Engineer: What is the target, and where is the site?

Analyst: It is a PadR-like transcriptional regulator from Euryarchaeota, possibly just one domain. The site spans its N-terminus, a nearby loop and helices later in the chain.

Engineer: The target sequence is MKHLEKFRGSLKLLILYLLDKEDLHGYALMQKLSELFINYKPSSGVIYPTLQGLKRSGYIEYVKFEADEKSRNENKNNENENENKKNNHSKKLYRITDKGREYLKENDKKLKRIFEHINNINEFYDLGGKSLKEAMTIVIKEIPNLSEKQKKELKTVMTESSKKIKMILLGD

The starting design, a 68-residue minibinder, is SEYKLEKLLFVLVIEYLGLQDEFIRKYGKYDENGELTEEIKEQIRAMDKWFEDFADRFEAEFRKEEAQ

This is the structural model for those sequences.
Amino acid sequence: MKHLEKFRGSLKLLILYLLDKEDLHGYALMQKLSELFINYKPSSGVIYPTLQGLKRSGYIEYVKFEADEKSRNENKNNENENENKKNNHSKKLYRITDKGREYLKENDKKLKRIFEHINNINEFYDLGGKSLKEAMTIVIKEIPNLSEKQKKELKTVMTESSKKIKMILLGD
Amino acid sequence: SEYKLEKLLFVLVIEYLGLQDEFIRKYGKYDENGELTEEIKEQIRAMDKWFEDFADRFEAEFRKEEAQ
């Protein structure tokens, strides 16, 4: 899992960067991370395992006072009526530890490089990558309805576009 | 250059993770505790392995082409 683990390490640093500015719950972390990327919104399936890893490493912790107060208030007010309110208010607030701040500081150059990569992805989508992704989504949806002629034409366009993109990137 | 390769690999990971999220949204199955079933987890592990193999081949090919 070489490449995926490298990215998970990048995600850990981004989460620490955000928590160094303020205490956040998991939903707010997802929203703030999605604000860094134009076309990628990290899911709970990616974020929560990463948060658990950071907690096991001692880099973040729960803020127990605010979590306890929210849970207690919800229980007092709505024990008989609203089971869904318990689920909505069971958010855990995360805080960076001193160990987490030291880890973030030790990896400052790596963090800067991660922001450069994010900027490059955002520029790719601004160059027309977003429109291209939207067109491909339409193609995927319409695959059952495509004629053999349309399939051949799309194959030609995608193959030639791939070659031209490679020539631009490798021709420097 | 290693920086060009690093940028391309970062993009590939982001796109793959988007595809994995779509797979989970369309085909995800959950147990009584709200966790993905072992069947789905195994499929995700197979997808992760496929992606790692693809990324390794992409990396090797990029280095071969740049050396020319």

What are the outcomes based on?

Analyst: Every structure and binding outcome here is a prediction from modeled complexes, with nothing measured.

Engineer: Would D48E/E52L, in binder helix 2, be a gain or a loss for binding?

Analyst: A large predicted loss, with no reliable pose. Originally, D48 rests against target M1 and L4, while E52 hydrogen-bonds to the backbone of target K2, H3 and L4. Leucine's side chain cannot make those bonds, but either substitution could be responsible.

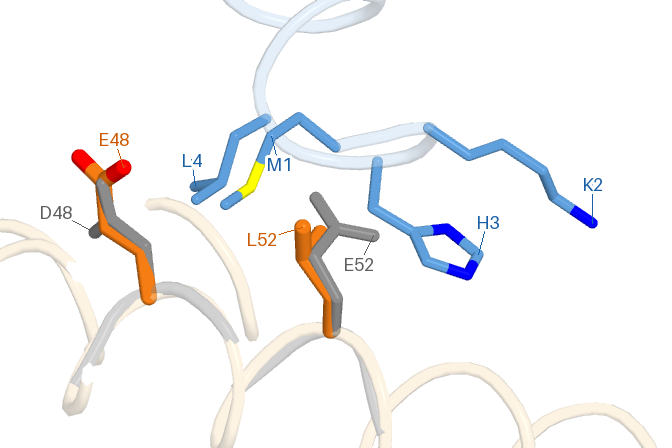
D48E/E52L laid onto the earlier pose by target M1, K2, H3 and L4, with old side chains gray, new ones orange and target residues blue. These views use one predicted model apiece and draw its polar contacts as dashes; the text follows the consensus of the predictions, so the two can differ.

Engineer: Does D48N strengthen or weaken the complex?

Analyst: Neither, in the prediction. Asparagine is similar in size and keeps the packing on target M1 and L4, so the charge seems dispensable. The starting design remains the running best.

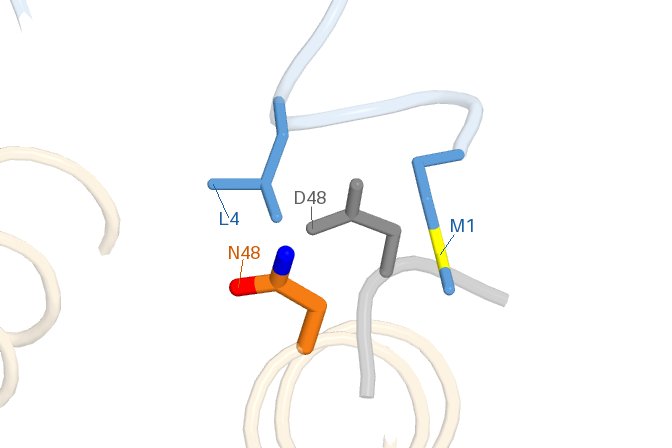
D48N beside target M1 and L4.

Engineer: Is Y3V/A55Q, spanning both helices, tighter or looser than the running best?

Analyst: Much looser as modeled, and its placement is uncertain. Binder Y3 normally lies against target R113 and H117 and hydrogen-bonds to E116, while binder A55 touches target H3. Valine lacks tyrosine's reach and hydroxyl, though the two effects cannot be separated.

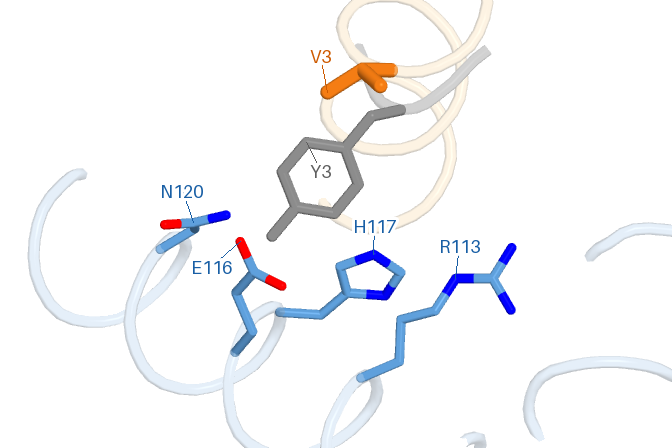
Y3V near target R113, E116, H117 and N120.

Engineer: Sort E6V, in helix 1: stronger binder, weaker binder or no change?

Analyst: A far weaker binder is predicted, without a dependable pose. Binder E6 forms a salt bridge with target R113 and packs against H117. Valine is short and uncharged, so losing that pairing is a plausible cause.

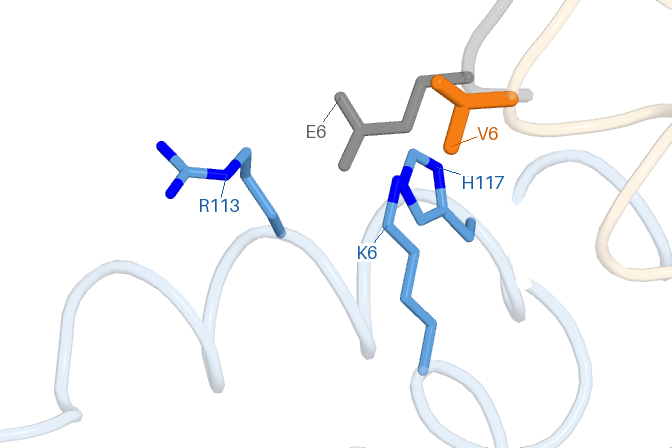
E6V near target K6, R113 and H117.

Engineer: What is the expected effect of K49L, in helix 2?

Analyst: Essentially none is expected. The lysine only grazes target M1, whereas leucine packs against it. That extra hydrophobic contact brings no evident benefit, and K49 stays.

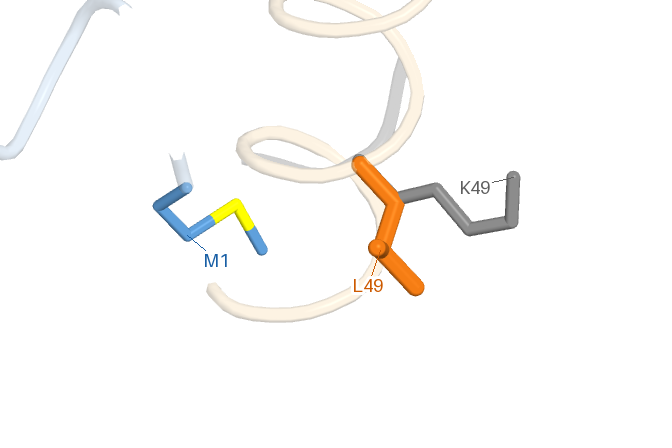
K49L beside target M1.

Engineer: Does Y16M, in helix 1, leave affinity intact?

Analyst: No, predicted affinity drops sharply, and no trustworthy pose emerges. Binder Y16 leans on target L4. Methionine is hydrophobic too, but may be too slender and flexible to replace the ring.

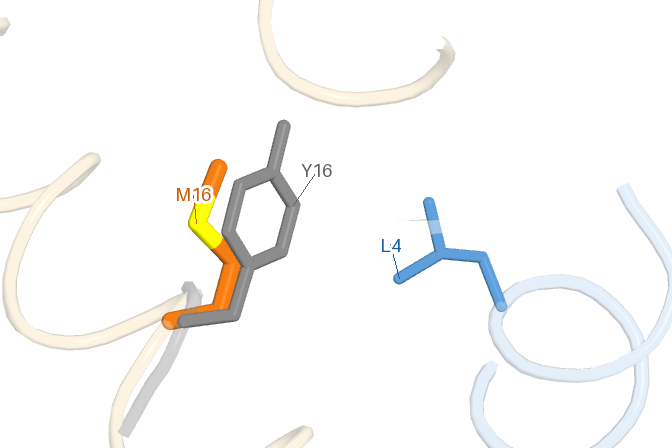
Y16M beside target L4.

Engineer: Would F10I/E59R be a gain or a loss?

Analyst: A large computed loss, with the binder's position unresolved. In helix 1, F10 nestles among target F7, H117, I118 and I121. In helix 2, E59 pairs with target K2. The variant both removes a ring and reverses a charge, so either could contribute.

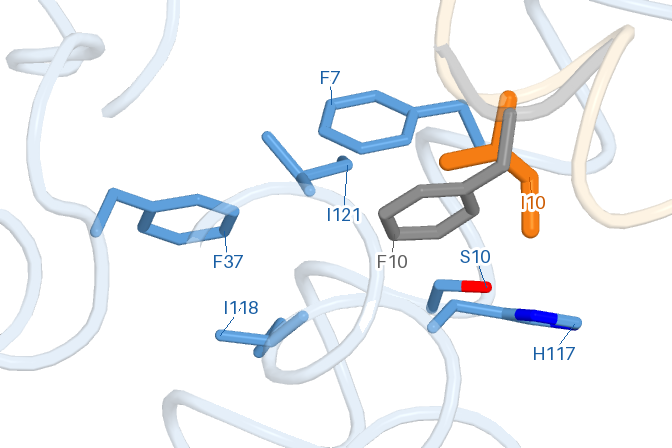
F10I laid onto the earlier pose among target F7, F37, H117, I118 and I121.

Engineer: Does G18Q/Q20R, in helix 1, strengthen or weaken the complex?

Analyst: It strengthens the modeled complex and becomes the running best. Neither original residue has a steady target contact. Now Q18 packs against target Y40 and R20 brushes target V46, while binder L17 loses its contact with Y40. The new packing may help, as may replacing a flexible glycine in a helix, but the credit belongs to the pair.

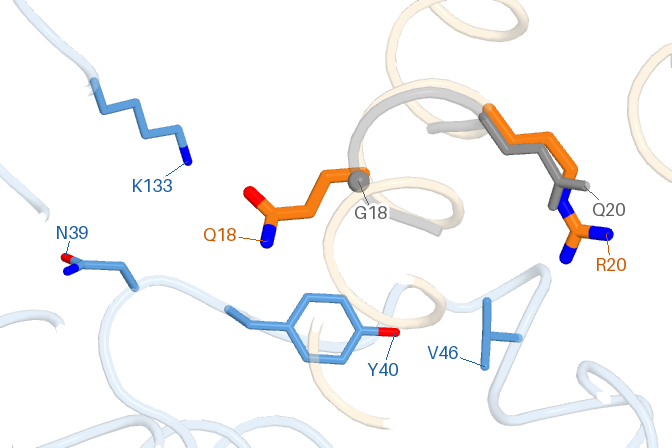
G18Q/Q20R near target N39, Y40, V46 and K133.

Engineer: Is V13I, in helix 1, tighter or looser than that running best?

Analyst: Neither; predicted affinity about matches. Both side chains meet target H3 and F7, so the extra carbon appears tolerated. Binder Q18 gains a hydrogen bond to the target's N39 backbone without clear benefit. V13 stays.

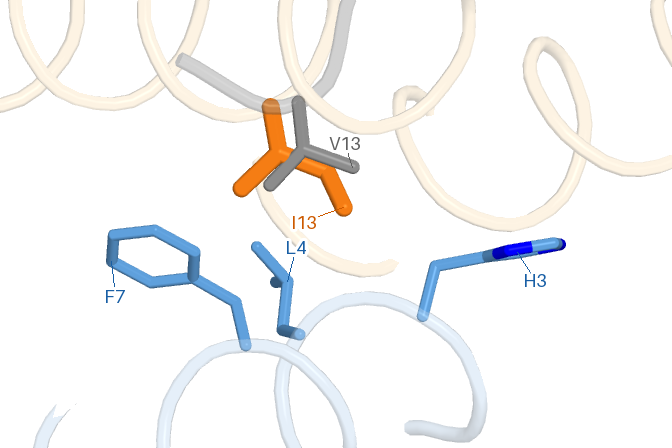
V13I beside target H3, L4 and F7.

Engineer: Which bin takes D48E alone: stronger, weaker or no change?

Analyst: Much weaker, by prediction. Glutamate keeps the contact with target L4 but loses M1, while binder L17 and Q18 gain contacts with the target's loop. Since asparagine is tolerated here, I infer that the added length is the problem.

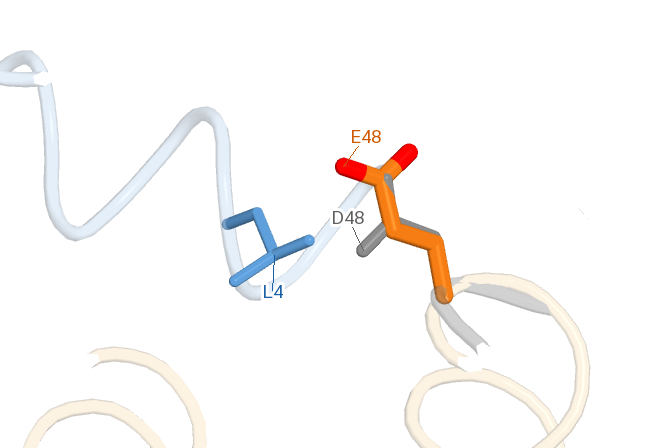
D48E near target L4, with the old binder laid onto the new pose.

Engineer: What effect is expected from E59R alone?

Analyst: It is expected to diminish binding. The salt bridge with target K2 gives way to two positive charges close together, which probably repel.

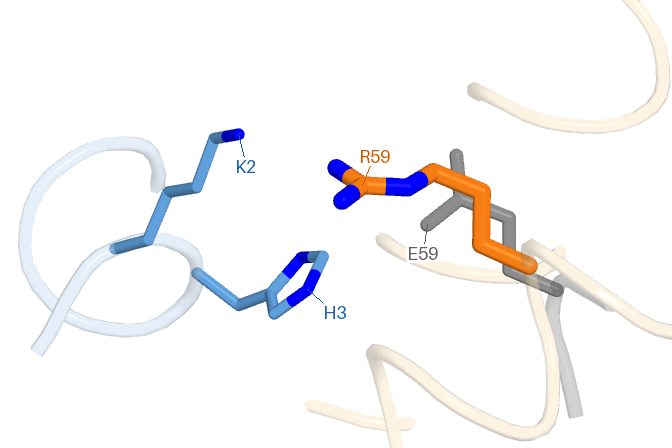
E59R near target K2 and H3.

Engineer: Does I14W/F62D, with a substitution in each helix, leave affinity intact?

Analyst: No, computed affinity falls steeply. Binder I14 contacts target F7, F37, Y40 and I121; tryptophan trades I121 for P42, and binder F10 loses target I118. D62 also gives up the phenylalanine's packing on target L170. Crowding at 14 and lost hydrophobic contact at 62 are both possible causes.

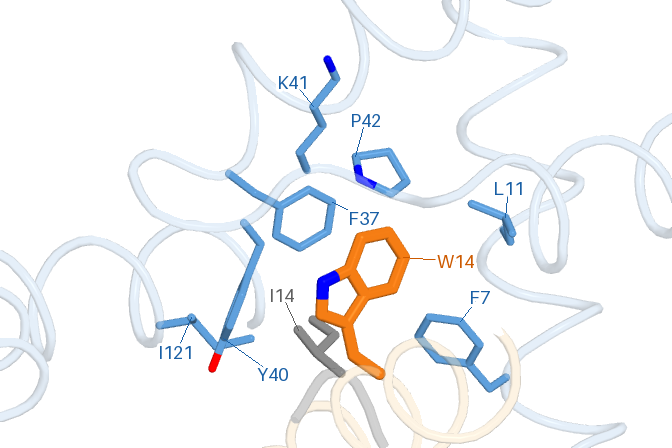
I14W among target F7, F37, Y40, P42 and I121.

Engineer: Would I14A/F51Y be a gain or a loss?

Analyst: A large predicted loss. Alanine still touches target F7 and Y40 but no longer reaches F37 or I121. In helix 2, Y51 keeps the phenylalanine's contact with target L4. An underfilled hydrophobic patch seems likely, although the new hydroxyl could also matter.

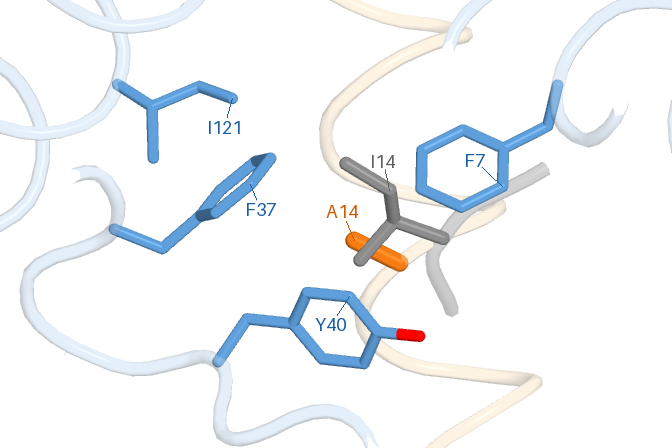
I14A among target F7, F37, Y40 and I121.

Engineer: Does F10D strengthen or weaken the complex?

Analyst: It greatly weakens the predicted complex. Aspartate hydrogen-bonds to target H117 and touches I121, but loses the ring's contacts with target F7, F37 and I118. Binder Y3 and V11 lose contacts too. New polar bonds apparently cannot compensate for swapping a large hydrophobic group for a small charged one.

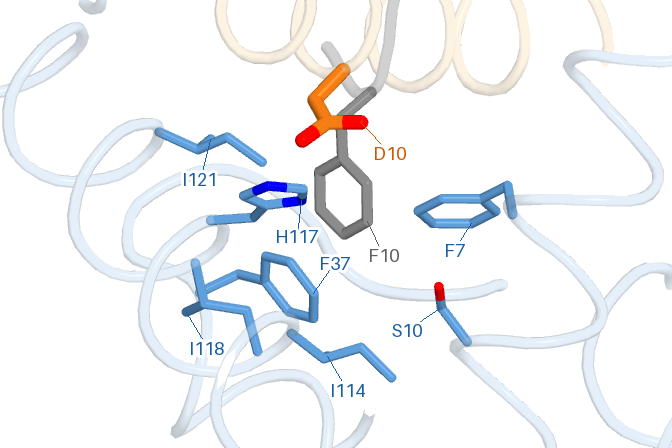
F10D among target F7, F37, I114, H117, I118 and I121.

Engineer: Is Y3R/D48E tighter or looser than the running best?

Analyst: Far looser in the model. R3 loses the tyrosine's packing and hydrogen bond and brings positive charge near target R113. That looks unfavorable, but D48E is costly by itself. Here E48 retains both target M1 and L4, so losing M1 is not a full explanation for that substitution.

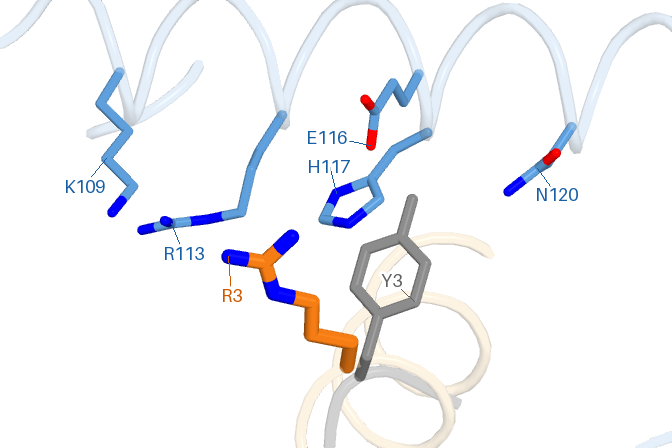
Y3R near target K109, R113, E116, H117 and N120.

Engineer: Sort L17I/A55N: stronger, weaker or no change?

Analyst: Predicted to be much weaker, with no convincing pose. In the running best, L17 in helix 1 contacts target F7, and A55 contacts target H3. Isoleucine branches nearer the backbone, and asparagine suits helices less than alanine does. Either might disturb the fit.

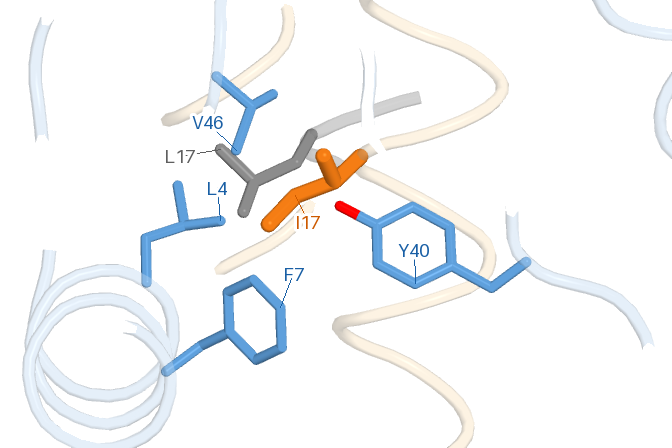
L17I near target L4, F7, Y40 and V46.

Engineer: What is the expected effect of F10A?

Analyst: Binding is expected to diminish greatly, and the pose is unreliable. A methyl group cannot fill the space among target F7, F37, H117 and I118. Together with the other variants at this position, that suggests a need for a large hydrophobic side chain.

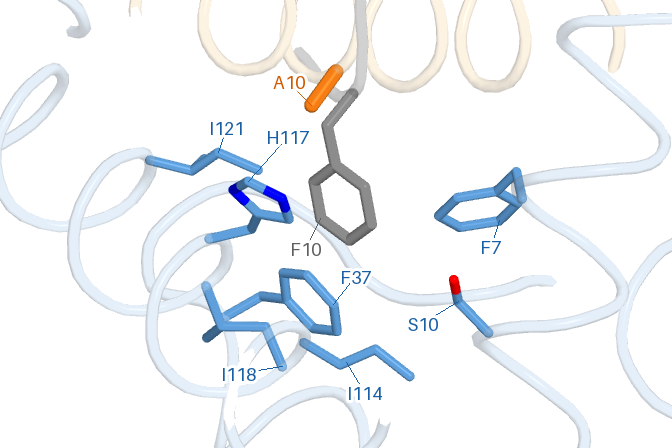
F10A among target F7, F37, I114, H117, I118 and I121.

Engineer: Does K7F, in helix 1, leave affinity intact?

Analyst: No, predicted affinity rises substantially, making this the running best. The lysine packs only against target H117, while phenylalanine also reaches N120 and I121. The ring probably extends the hydrophobic patch beside binder F10. Binder Y3 and Q18 also gain hydrogen bonds, to target N120 and the N39 backbone respectively.

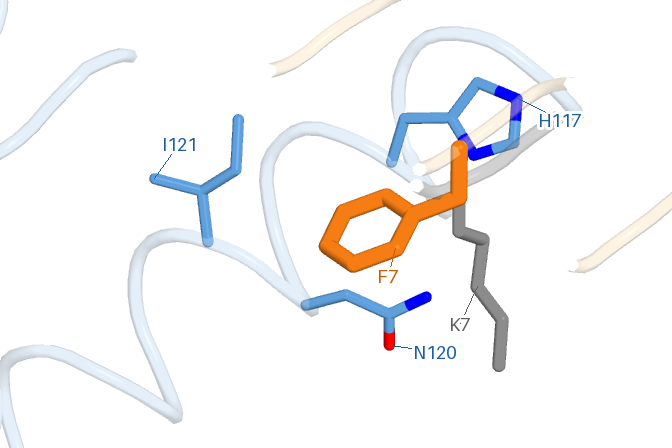
K7F beside target H117, N120 and I121.

Engineer: Would A55M be a gain or a loss?

Analyst: Neither, as predicted. Methionine contacts target H3 just as alanine does, so there seems to be room for a longer side chain but no reward. A55 stays.

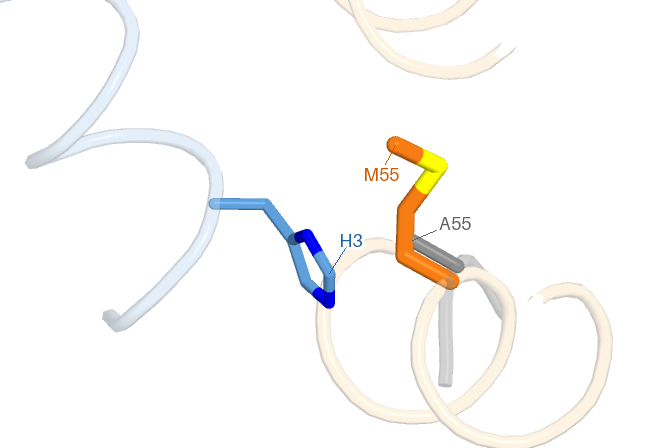
A55M beside target H3.

Engineer: Which design is best overall?

Analyst: The one carrying K7F/G18Q/Q20R, with a confidently modeled interface and far better predicted binding than the start. Its sequence is SEYKLEFLLFVLVIEYLQLRDEFIRKYGKYDENGELTEEIKEQIRAMDKWFEDFADRFEAEFRKEEAQ

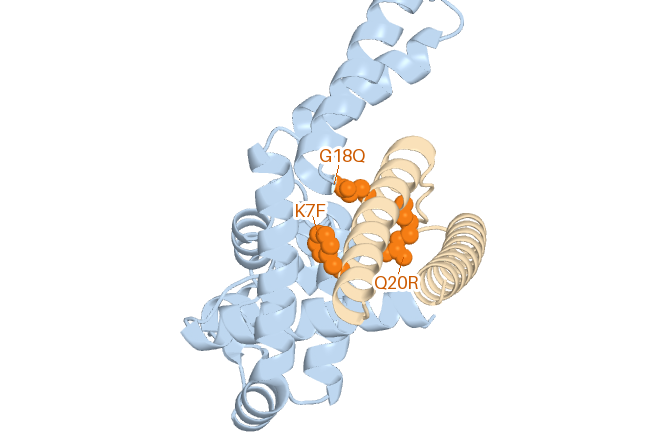
The final complex, with the target pale blue, the binder pale orange and side chains that differ from the start as orange spheres.

Engineer: What does this target want from a binder?

Analyst: The predictions favor a hydrophobic face on helix 1, with phenylalanines at binder positions 7 and 10 covering the surface around target H117 and I121. They also favor tyrosine at 16 against target L4 and, less certainly, a midsized hydrophobic residue at 14.

Around that face, they favor glutamates at binder 6 and 59, opposite target R113 and K2, a short aspartate or asparagine at 48, and the Q18/R20 pair. Binder Y3 and E52 make hydrogen bonds that look worth keeping, though neither is varied alone.

The changes to avoid, by these predictions, are small or charged residues at binder 10, valine at 6, methionine at 16, glutamate at 48 and positive charge facing target K2. Extra hydrophobic character at 13, 49 or 55 offers little.